# Mutating a minibinder against PqqD

Our target was coenzyme PQQ synthesis protein D (PqqD) from an unclassified Chitinophaga: MFSFFRKKPKSDTSSLDALAIYVNKDKYFVRVAHFMEMNYYQSTITVTDPHGPRMITMDPWPETIFLNANGKLTVREYIEETARAYNGNVPALLDKCIIEELEKLVFELRIIELTDVPNAIRPEFEKPRPGAKK

We began with this 86-residue minibinder: SREQFRLMIEQMIKVIKELLDEVKDKKRKKKLKKALKKAKELQEENEDEEDDDVPEDDQELPKELLAVIQEVSEKNGYGPGKVSSN

Folding the sequences together gives this model.
Amino acid sequence: MFSFFRKKPKSDTSSLDALAIYVNKDKYFVRVAHFMEMNYYQSTITVTDPHGPRMITMDPWPETIFLNANGKLTVREYIEETARAYNGNVPALLDKCIIEELEKLVFELRIIELTDVPNAIRPEFEKPRPGAKK
Amino acid sequence: SREQFRLMIEQMIKVIKELLDEVKDKKRKKKLKKALKKAKELQEENEDEEDDDVPEDDQELPKELLAVIQEVSEKNGYGPGKVSSN
């Protein structure tokens, strides 16, 4: 009986259906907030909210999106590259999950911006803030 | 790194001071003042330290301070500081 095996998630990039219809798929995405290196549970950075007195920490998935938001990749390129790293075992709804998390970072937190041009990252957001000195 | 740890403490102090200027609630102000005192003590303890990796035990205090900041910021209208994946 092979019905159990046919319930497995889709596993190739041709099944990126949410990405195919995503209106911002050809936009670059770029960090617009400072961040610092600090371990906090599963997080490796904290982001300084440029919009208020808040420090932001993220689960690994949105943190990975933020760290890859360097203005050199479109959303499509990022998702396709991420999918390829699974060597054919692409998680079901990978594209939808990335898009939903990215949209939070862009529109809810406003710490990532979408741009029409590549390499739009400002130098102060490219790397962690330099360490404080005495 | 120690420099990143000092930067983190400095940023926490800055955020706590900004929140103190905005928060009206007496209970939240008390939490922030207590956190500010702790953050300043930690800052002084690390002012002259050499460049070492911060031990995990030392990071426990900054995590407590971060949690206070995130709690008060959320209750003061800035939304959750912790971004959870769905």
């Amino acid at each position: 009986m092979f019905s159990f095996f046919r319930k497995k998630p889709k596993s190739d990039t041709s099944s990126l259906d949410a990405l195919a219809i995503y209106v911002n798929k050809d936009k670059y995405f770029v960090r617009v907030a400072h961040f610092m290196e600090m371990n906090y549970y599963q997080s490796t950075i904290t982001v300084t909210d440029p919009h208020g007195p808040r420090m932001i920490t993220m689960d690994p998935w949105p943190e990975t999106i933020f760290l890859n938001a360097n203005g050199k990749l479109t959303v499509r390129e990022y998702i396709e590259e991420t999918a390829r790293a699974y060597n054919g075992n692409v998680p079901a709804l990978l594209d939808k999950c990335i898009i939903e998390e990215l949209e939070k970072l862009v529109f809810e937190l406003r710490i990532i911006e979408l741009t029409d041009v590549p390499n739009a990252i400002r130098p102060e957001f490219e790397k962690p803030r330099p360490g404080a000195k005495k | 790194s120690r420099e990143q740890f000092r930067l983190m403490i400095e940023q926490m102090i800055k955020v706590i001071k900004e929140l103190l200027d905005e928060v009206k609630d007496k209970k939240r102000k008390k939490k922030l003042k207590k956190a500010l005192k702790k953050a300043k003590e930690l800052q002084e303890e690390n002012e002259d330290e050499e460049d070492d990796d911060v031990p995990e035990d030392d990071q426990e205090l900054p995590k407590e301070l971060l949690a206070v900041i995130q709690e008060v910021s959320e209750k003061n209208g800035y939304g959750p500081g912790k971004v959870s994946s769905n």

Let's look at the site. The binder's first and third helices lay against a largely nonpolar patch formed by target M36, M38, Y40, P53 and M55, while its tail ran along target R54 to D59. Every structure and outcome here was predicted by a model, and none was measured.

Each round mutated the best design so far, which we'll call the parent. Residues belong to the binder unless marked as the target's.

## Round 1: S73A

The S73A variant was predicted to associate far less readily than the parent. In helix 3, S73 had hydrogen-bonded to the backbone of target P53 and rested against target R54. With alanine, the model could not place the binder reliably, suggesting that the missing hydroxyl mattered.

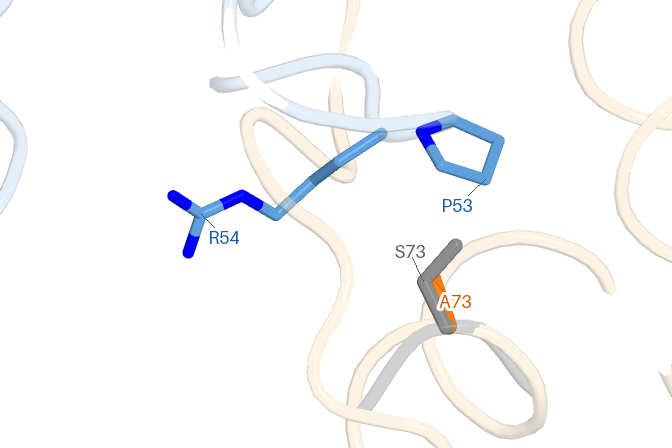
S73A laid onto the parent's pose near target P53 and R54, with the old side chain gray, the new one orange and target residues blue. Here and below, any dashes link polar atoms that lie close in one sampled model; the text follows the consensus of the predictions, so the two can differ.

## Round 2: G81I

G81I produced much looser predicted binding. G81, in the tail, had paired backbone to backbone with target T57, and the variant had no dependable pose. Perhaps a branched side chain could not fit the space or backbone shape that glycine allowed.

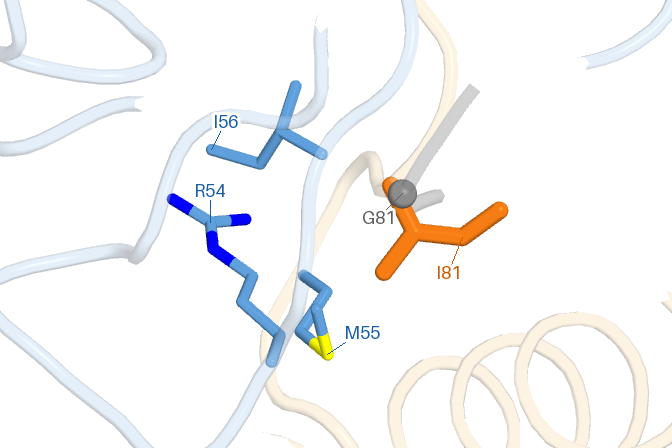
G81I beside target R54, M55 and I56.

## Round 3: E22R

The E22R variant was predicted to bind better, and it became the parent. E22 in helix 1 had only grazed target P53, whereas arginine packed against it, plausibly using its longer hydrocarbon stem. Elsewhere, Q4 gained a hydrogen bond to target E37, while E18 and Y78 lost packing on target P53 and G52, respectively.

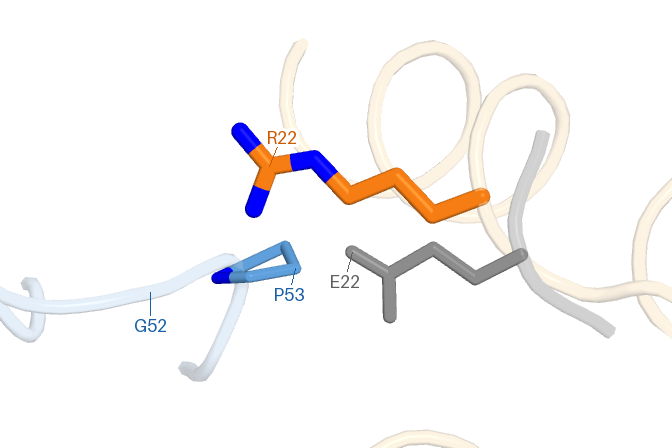
E22R beside target G52 and P53.

## Round 4: L7Y, M8F and K82R

For L7Y, M8F and K82R together, the model expected binding to rise, and all three were carried forward. In helix 1, L7 had touched target P130 and G131; tyrosine lay against target M36, R129 and P130. F8 kept methionine's contacts with target M36, M38 and T46 and also reached target M55. In the tail, K82 had skimmed target T57, but arginine formed a salt bridge with target D59.

Aromatic rings pack well against methionine and proline, and opposite charges attract, so any of these mutations could have helped.

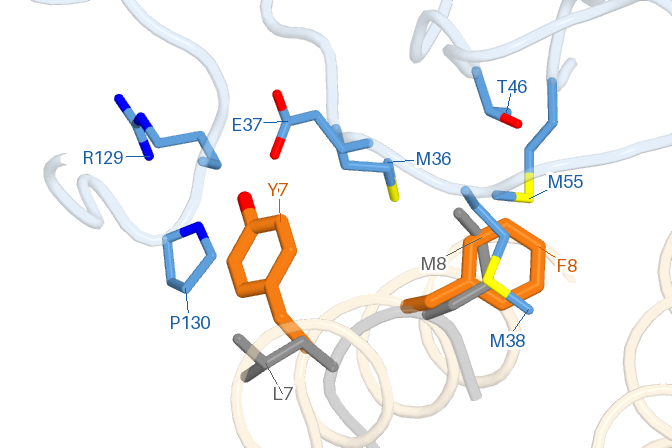
L7Y and M8F among target M36, M38, T46, M55, R129 and P130.

## Round 5: Y7R

With Y7R, the binder was expected to associate much less readily. Arginine hydrogen-bonded to the backbone of target P130 and touched target G131, but gave up tyrosine's packing on target M36 and R129. F8 also lost target M36. The new bond apparently could not replace the ring.

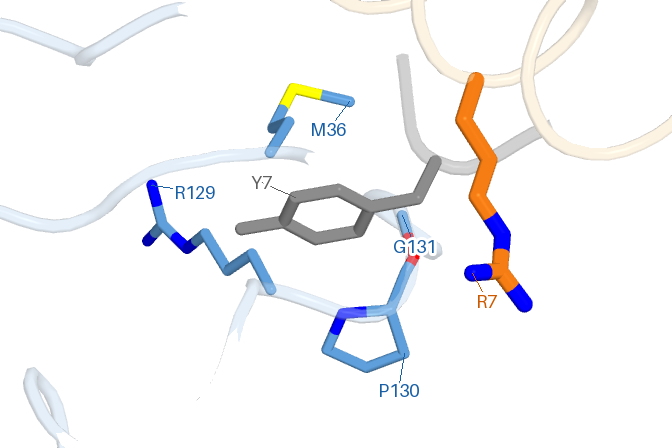
Y7R with target M36, R129, P130 and G131.

## Round 6: E18D, L19F and N86R

E18D, L19F and N86R gave far looser computed binding than the parent. In helix 1, D18 gained packing on target P53 and F19 retained it, but S73 lost its bond to that residue's backbone. At the tail's tip, arginine lost asparagine's hydrogen bonds to target E100, E101 and K104. Either loss might explain the decline.

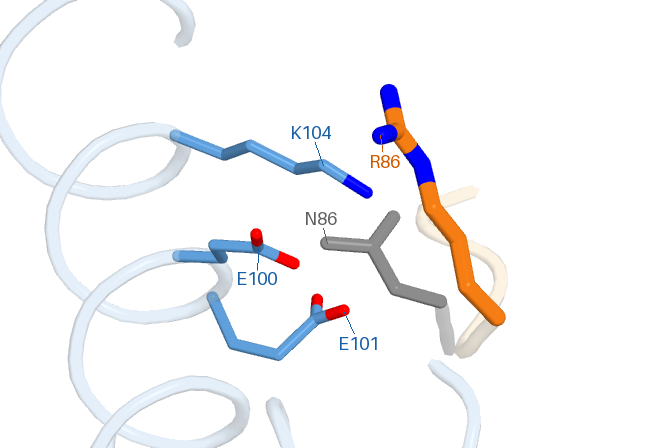
N86R near target E100, E101 and K104.

## Round 7: M12E

The M12E variant was modelled as binding far worse. M12 in helix 1 had nestled against target M55, and with glutamate no convincing complex emerged. Burying a charge against methionine was probably too costly.

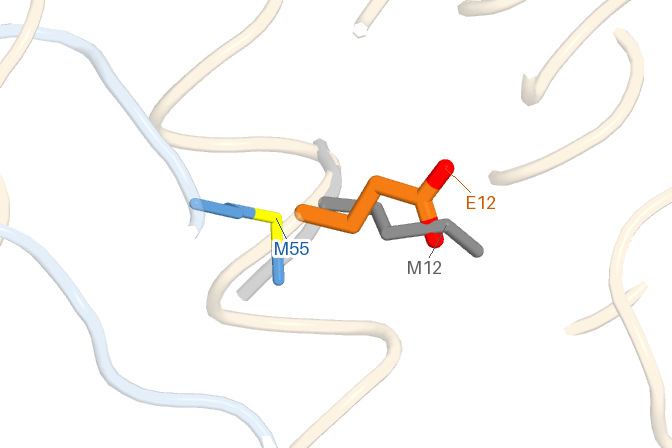
M12E laid onto the parent's pose beside target M55.

## Round 8: K63I, P80W and S84R

For K63I, P80W and S84R, predicted binding fell sharply. I63 in helix 3 still touched target Y40, and R84 in the tail kept its backbone bond to target K104. However, W80 lost proline's backbone bond to target R54, and the salt bridge from R82 to target D59 disappeared. The bulkier residues may have displaced the tail.

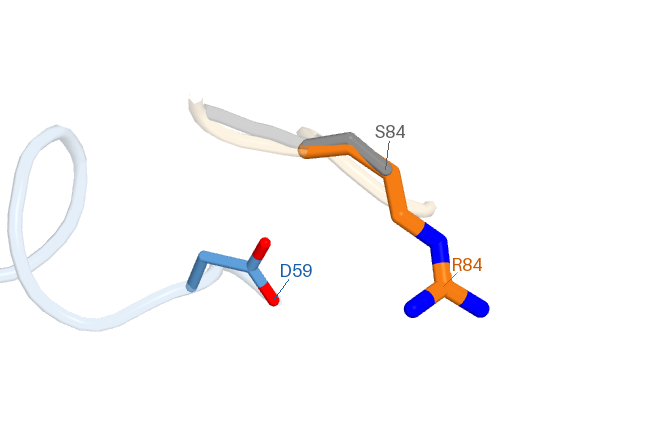
S84R shown with target D59.

## Round 9: Q11L, V15I and S73N

The variant carrying Q11L, V15I and S73N was predicted to associate far less readily. In helix 1, Q11 had touched target M36, and V15 target P53 and M55. The variant's placement was too uncertain to read new contacts. Round 1 makes the loss of S73 a suspect, though we cannot clear the other mutations.

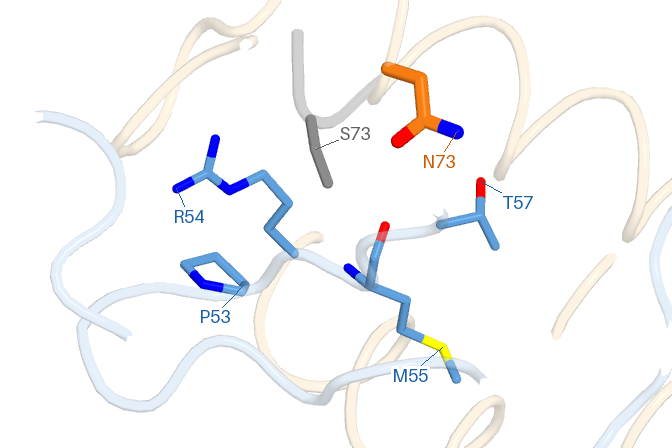
S73N laid onto the parent's pose near target P53, R54, M55 and T57.

## Round 10: G81S, V83K and N86E

G81S, V83K and N86E, all in the tail, produced looser predicted binding. S81 preserved the backbone pairing with target T57. V83 had bonded to the backbones of target T57 and D59 and packed against target M58, P62 and L109, while lysine merely brushed target D59. E86 had no lasting contact, and R82 and S84 lost their links to target D59 and K104, respectively. A charge at valine's nonpolar site may have helped peel the tail away.

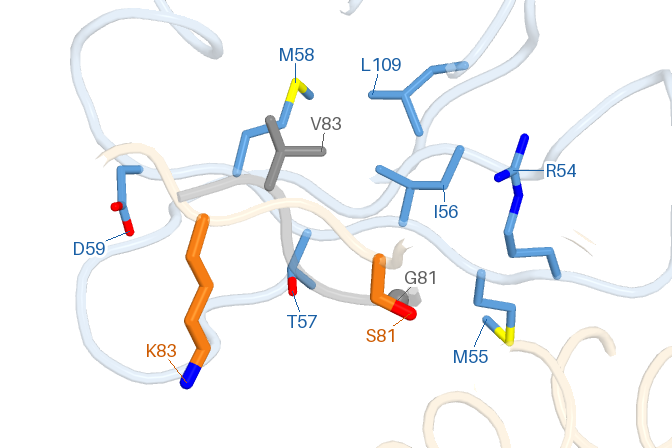
V83K and G81S along target R54 to D59, with target L109.

## Round 11: Y7A, Q70N and Y78D

The Y7A, Q70N and Y78D variant was expected to bind much worse. A7 traded tyrosine's partners for target G131 and A132. In helix 3, the shorter N70 lost glutamine's hydrogen bonds to target T57 and the backbone of target M55. In the tail, D78 kept its backbone bond to target R54 but lost the ring's packing on target P53, and S73 lost its hydrogen bond too. Each shortened side chain could have contributed.

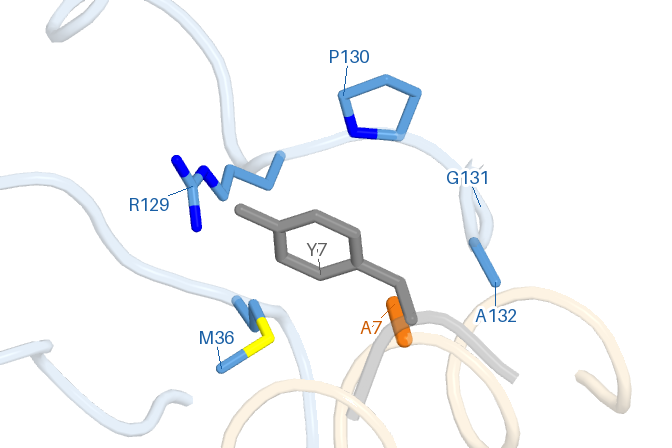
Y7A with target M36 and R129 to A132.

## Round 12: F8H, L66Q and Q70E

For F8H, L66Q and Q70E, the model expected binding to fall steeply. H8 hydrogen-bonded to target Y40 but left target T46 and M55. In helix 3, Q66 lost leucine's packing on target Y40 and bonded to the backbone of target M55, while E70 lost glutamine's hydrogen bonds. Unlike glutamine, a glutamate side chain cannot donate such bonds, and the new polar contacts seemingly did not cover the losses.

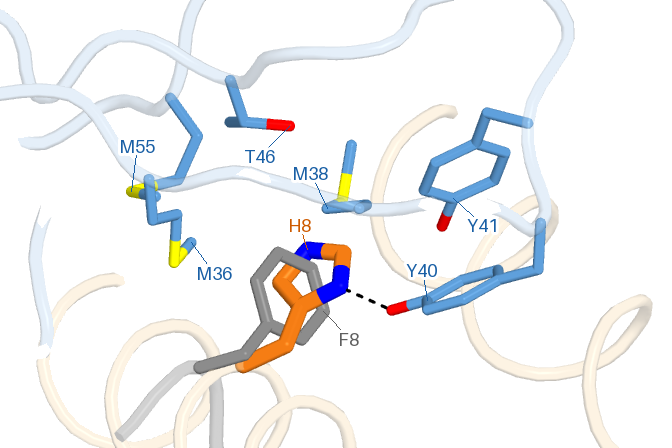
F8H among target M36, M38, Y40, Y41, T46 and M55.

## Round 13: Y7R, E18A and G79S

With Y7R, E18A and G79S, the binder was predicted to associate much less readily, and its pose was unresolved. E18 and G79 had only grazed target P53 and R54, respectively. Y7 had been well packed, and since Y7R alone had done badly, it was the likeliest cause.

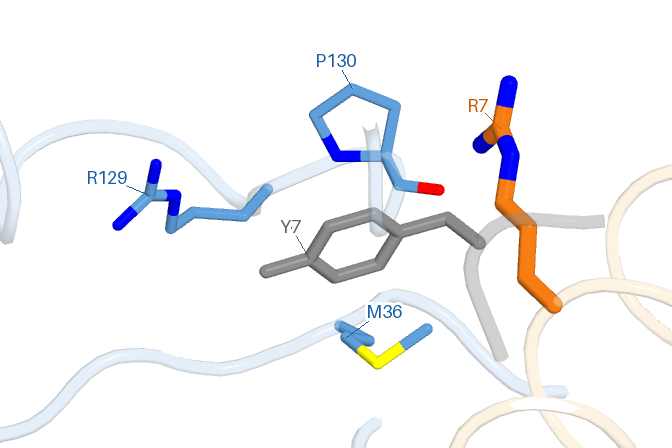
Y7R near target M36, R129 and P130.

## Round 14: S73D

S73D gave far looser modelled binding and no trustworthy pose. You might have expected aspartate to suit the nearby target R54, but it lacks serine's hydroxyl for bonding to the backbone of target P53. Taken with alanine and asparagine, this suggested a need for a small hydrogen-bond donor.

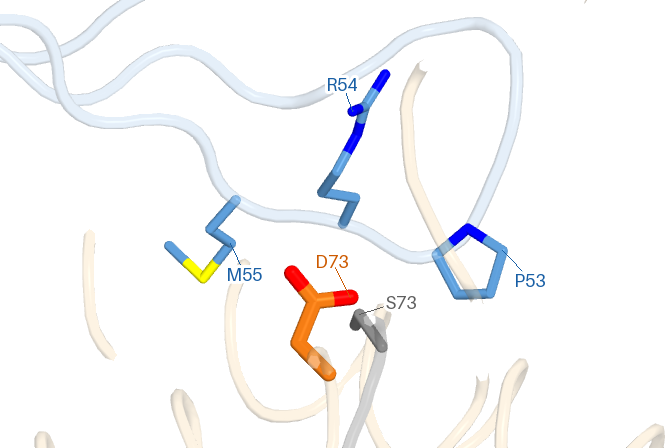
S73D laid onto the parent's pose beside target P53, R54 and M55.

## Round 15: Q11V

The Q11V variant was predicted to bind about as well as the parent and was not kept. Valine preserved glutamine's contact with target M36 and added target M55. That extra packing brought no clear benefit.

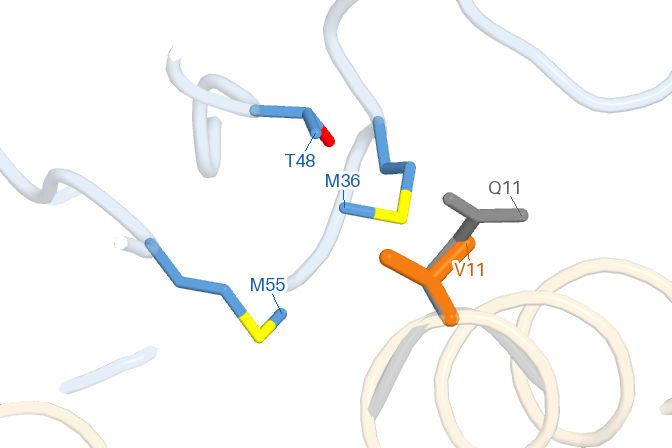
Q11V with target M36, T48 and M55.

## Round 16: Q4E, F5W and G79Q

For Q4E, F5W and G79Q, computed binding dropped greatly, and the model settled on no reliable arrangement. In helix 1, Q4 had hydrogen-bonded to target E37 and F5 had leaned on target M38, while G79 had skimmed target R54. Repulsion between glutamates or crowding by the larger residues could have been responsible.

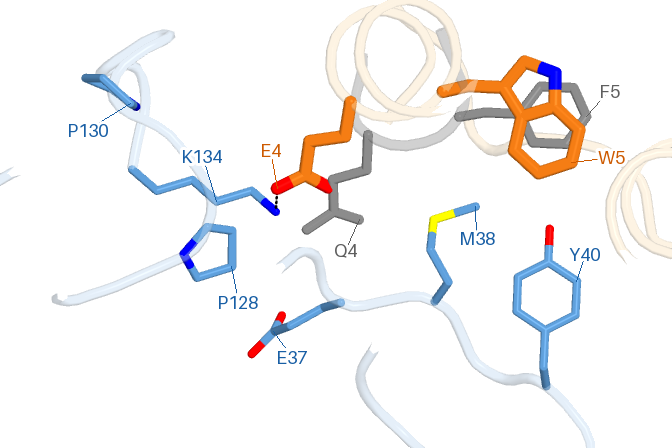
Q4E and F5W near target E37, M38, Y40, P128, P130 and K134.

## Round 17: E60K

The E60K variant was expected to associate about as readily as the parent, which stayed in place. Neither side chain at this helix 3 position made lasting contact with the target, probably explaining why reversing the charge mattered little.

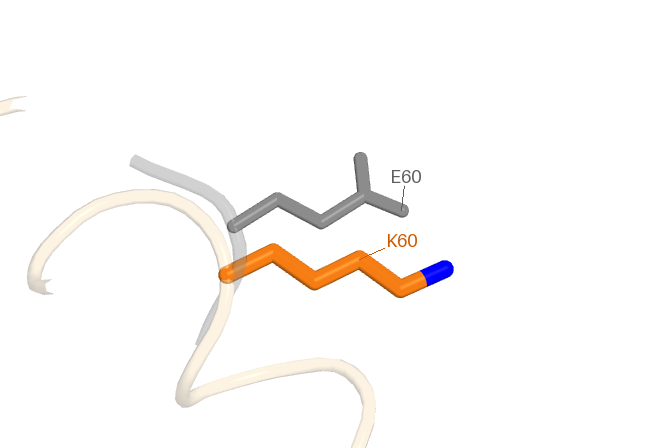
E60K, with no target residue close enough to draw.

## Round 18: V83A

V83A produced roughly equivalent predicted binding and was not adopted. Alanine kept the backbone bonds to target T57 and D59 and the packing on target M58 and P62. It lost target L109, which P80 picked up. Valine's full bulk therefore seemed dispensable.

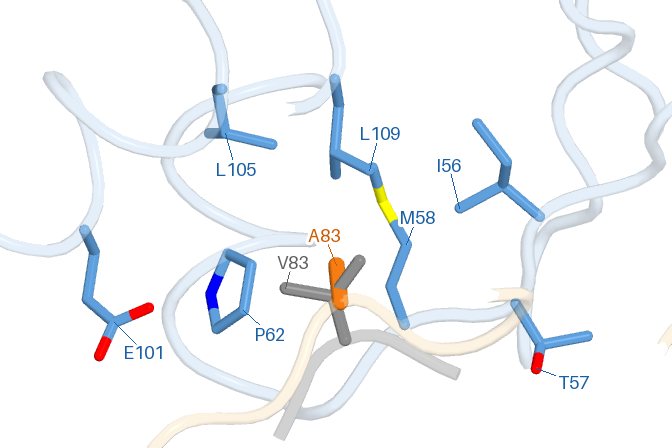
V83A among target T57, M58, P62, L105 and L109.

## The final design and what this target wants

The best design came from round 4 and carried L7Y, M8F, E22R and K82R: SREQFRYFIEQMIKVIKELLDRVKDKKRKKKLKKALKKAKELQEENEDEEDDDVPEDDQELPKELLAVIQEVSEKNGYGPGRVSSN

It was predicted to bind far better than the starting design, and the model was confident in its interface.

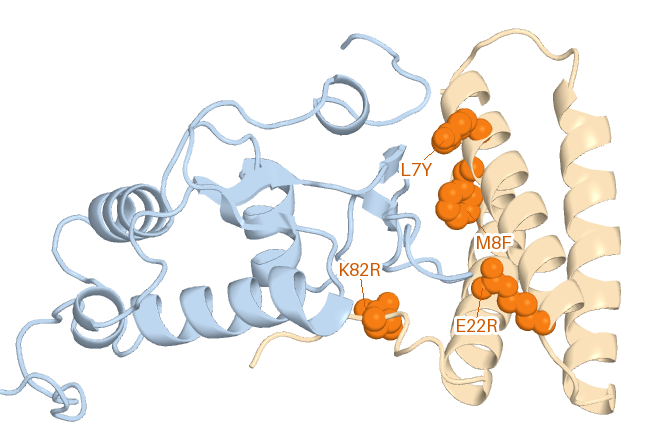
The whole final complex, with the target pale blue, the binder pale orange and side chains that differ from the start as orange spheres.

So what should we take away? In helix 1, the predictions favored aromatic rings at 7 and 8 over the target's methionine-rich patch, although those rings arrived together with R82. They also favored nonpolar M12 against target M55 and the long R22 against target P53. In helix 3, they favored the small hydroxyl of S73 and, on evidence from combined mutations only, nonpolar L66 and the amide of Q70.

In the tail, the favored arrangement paired backbones with target T57 and D59, with glycine at 81, arginine at 82 and a small nonpolar residue at 83. Positions 11 and 60 tolerated the single mutations tried. The predictions argued against arginine at 7, an acid at 12, bulk at 81, probably a charge at 83, and every tested replacement of S73.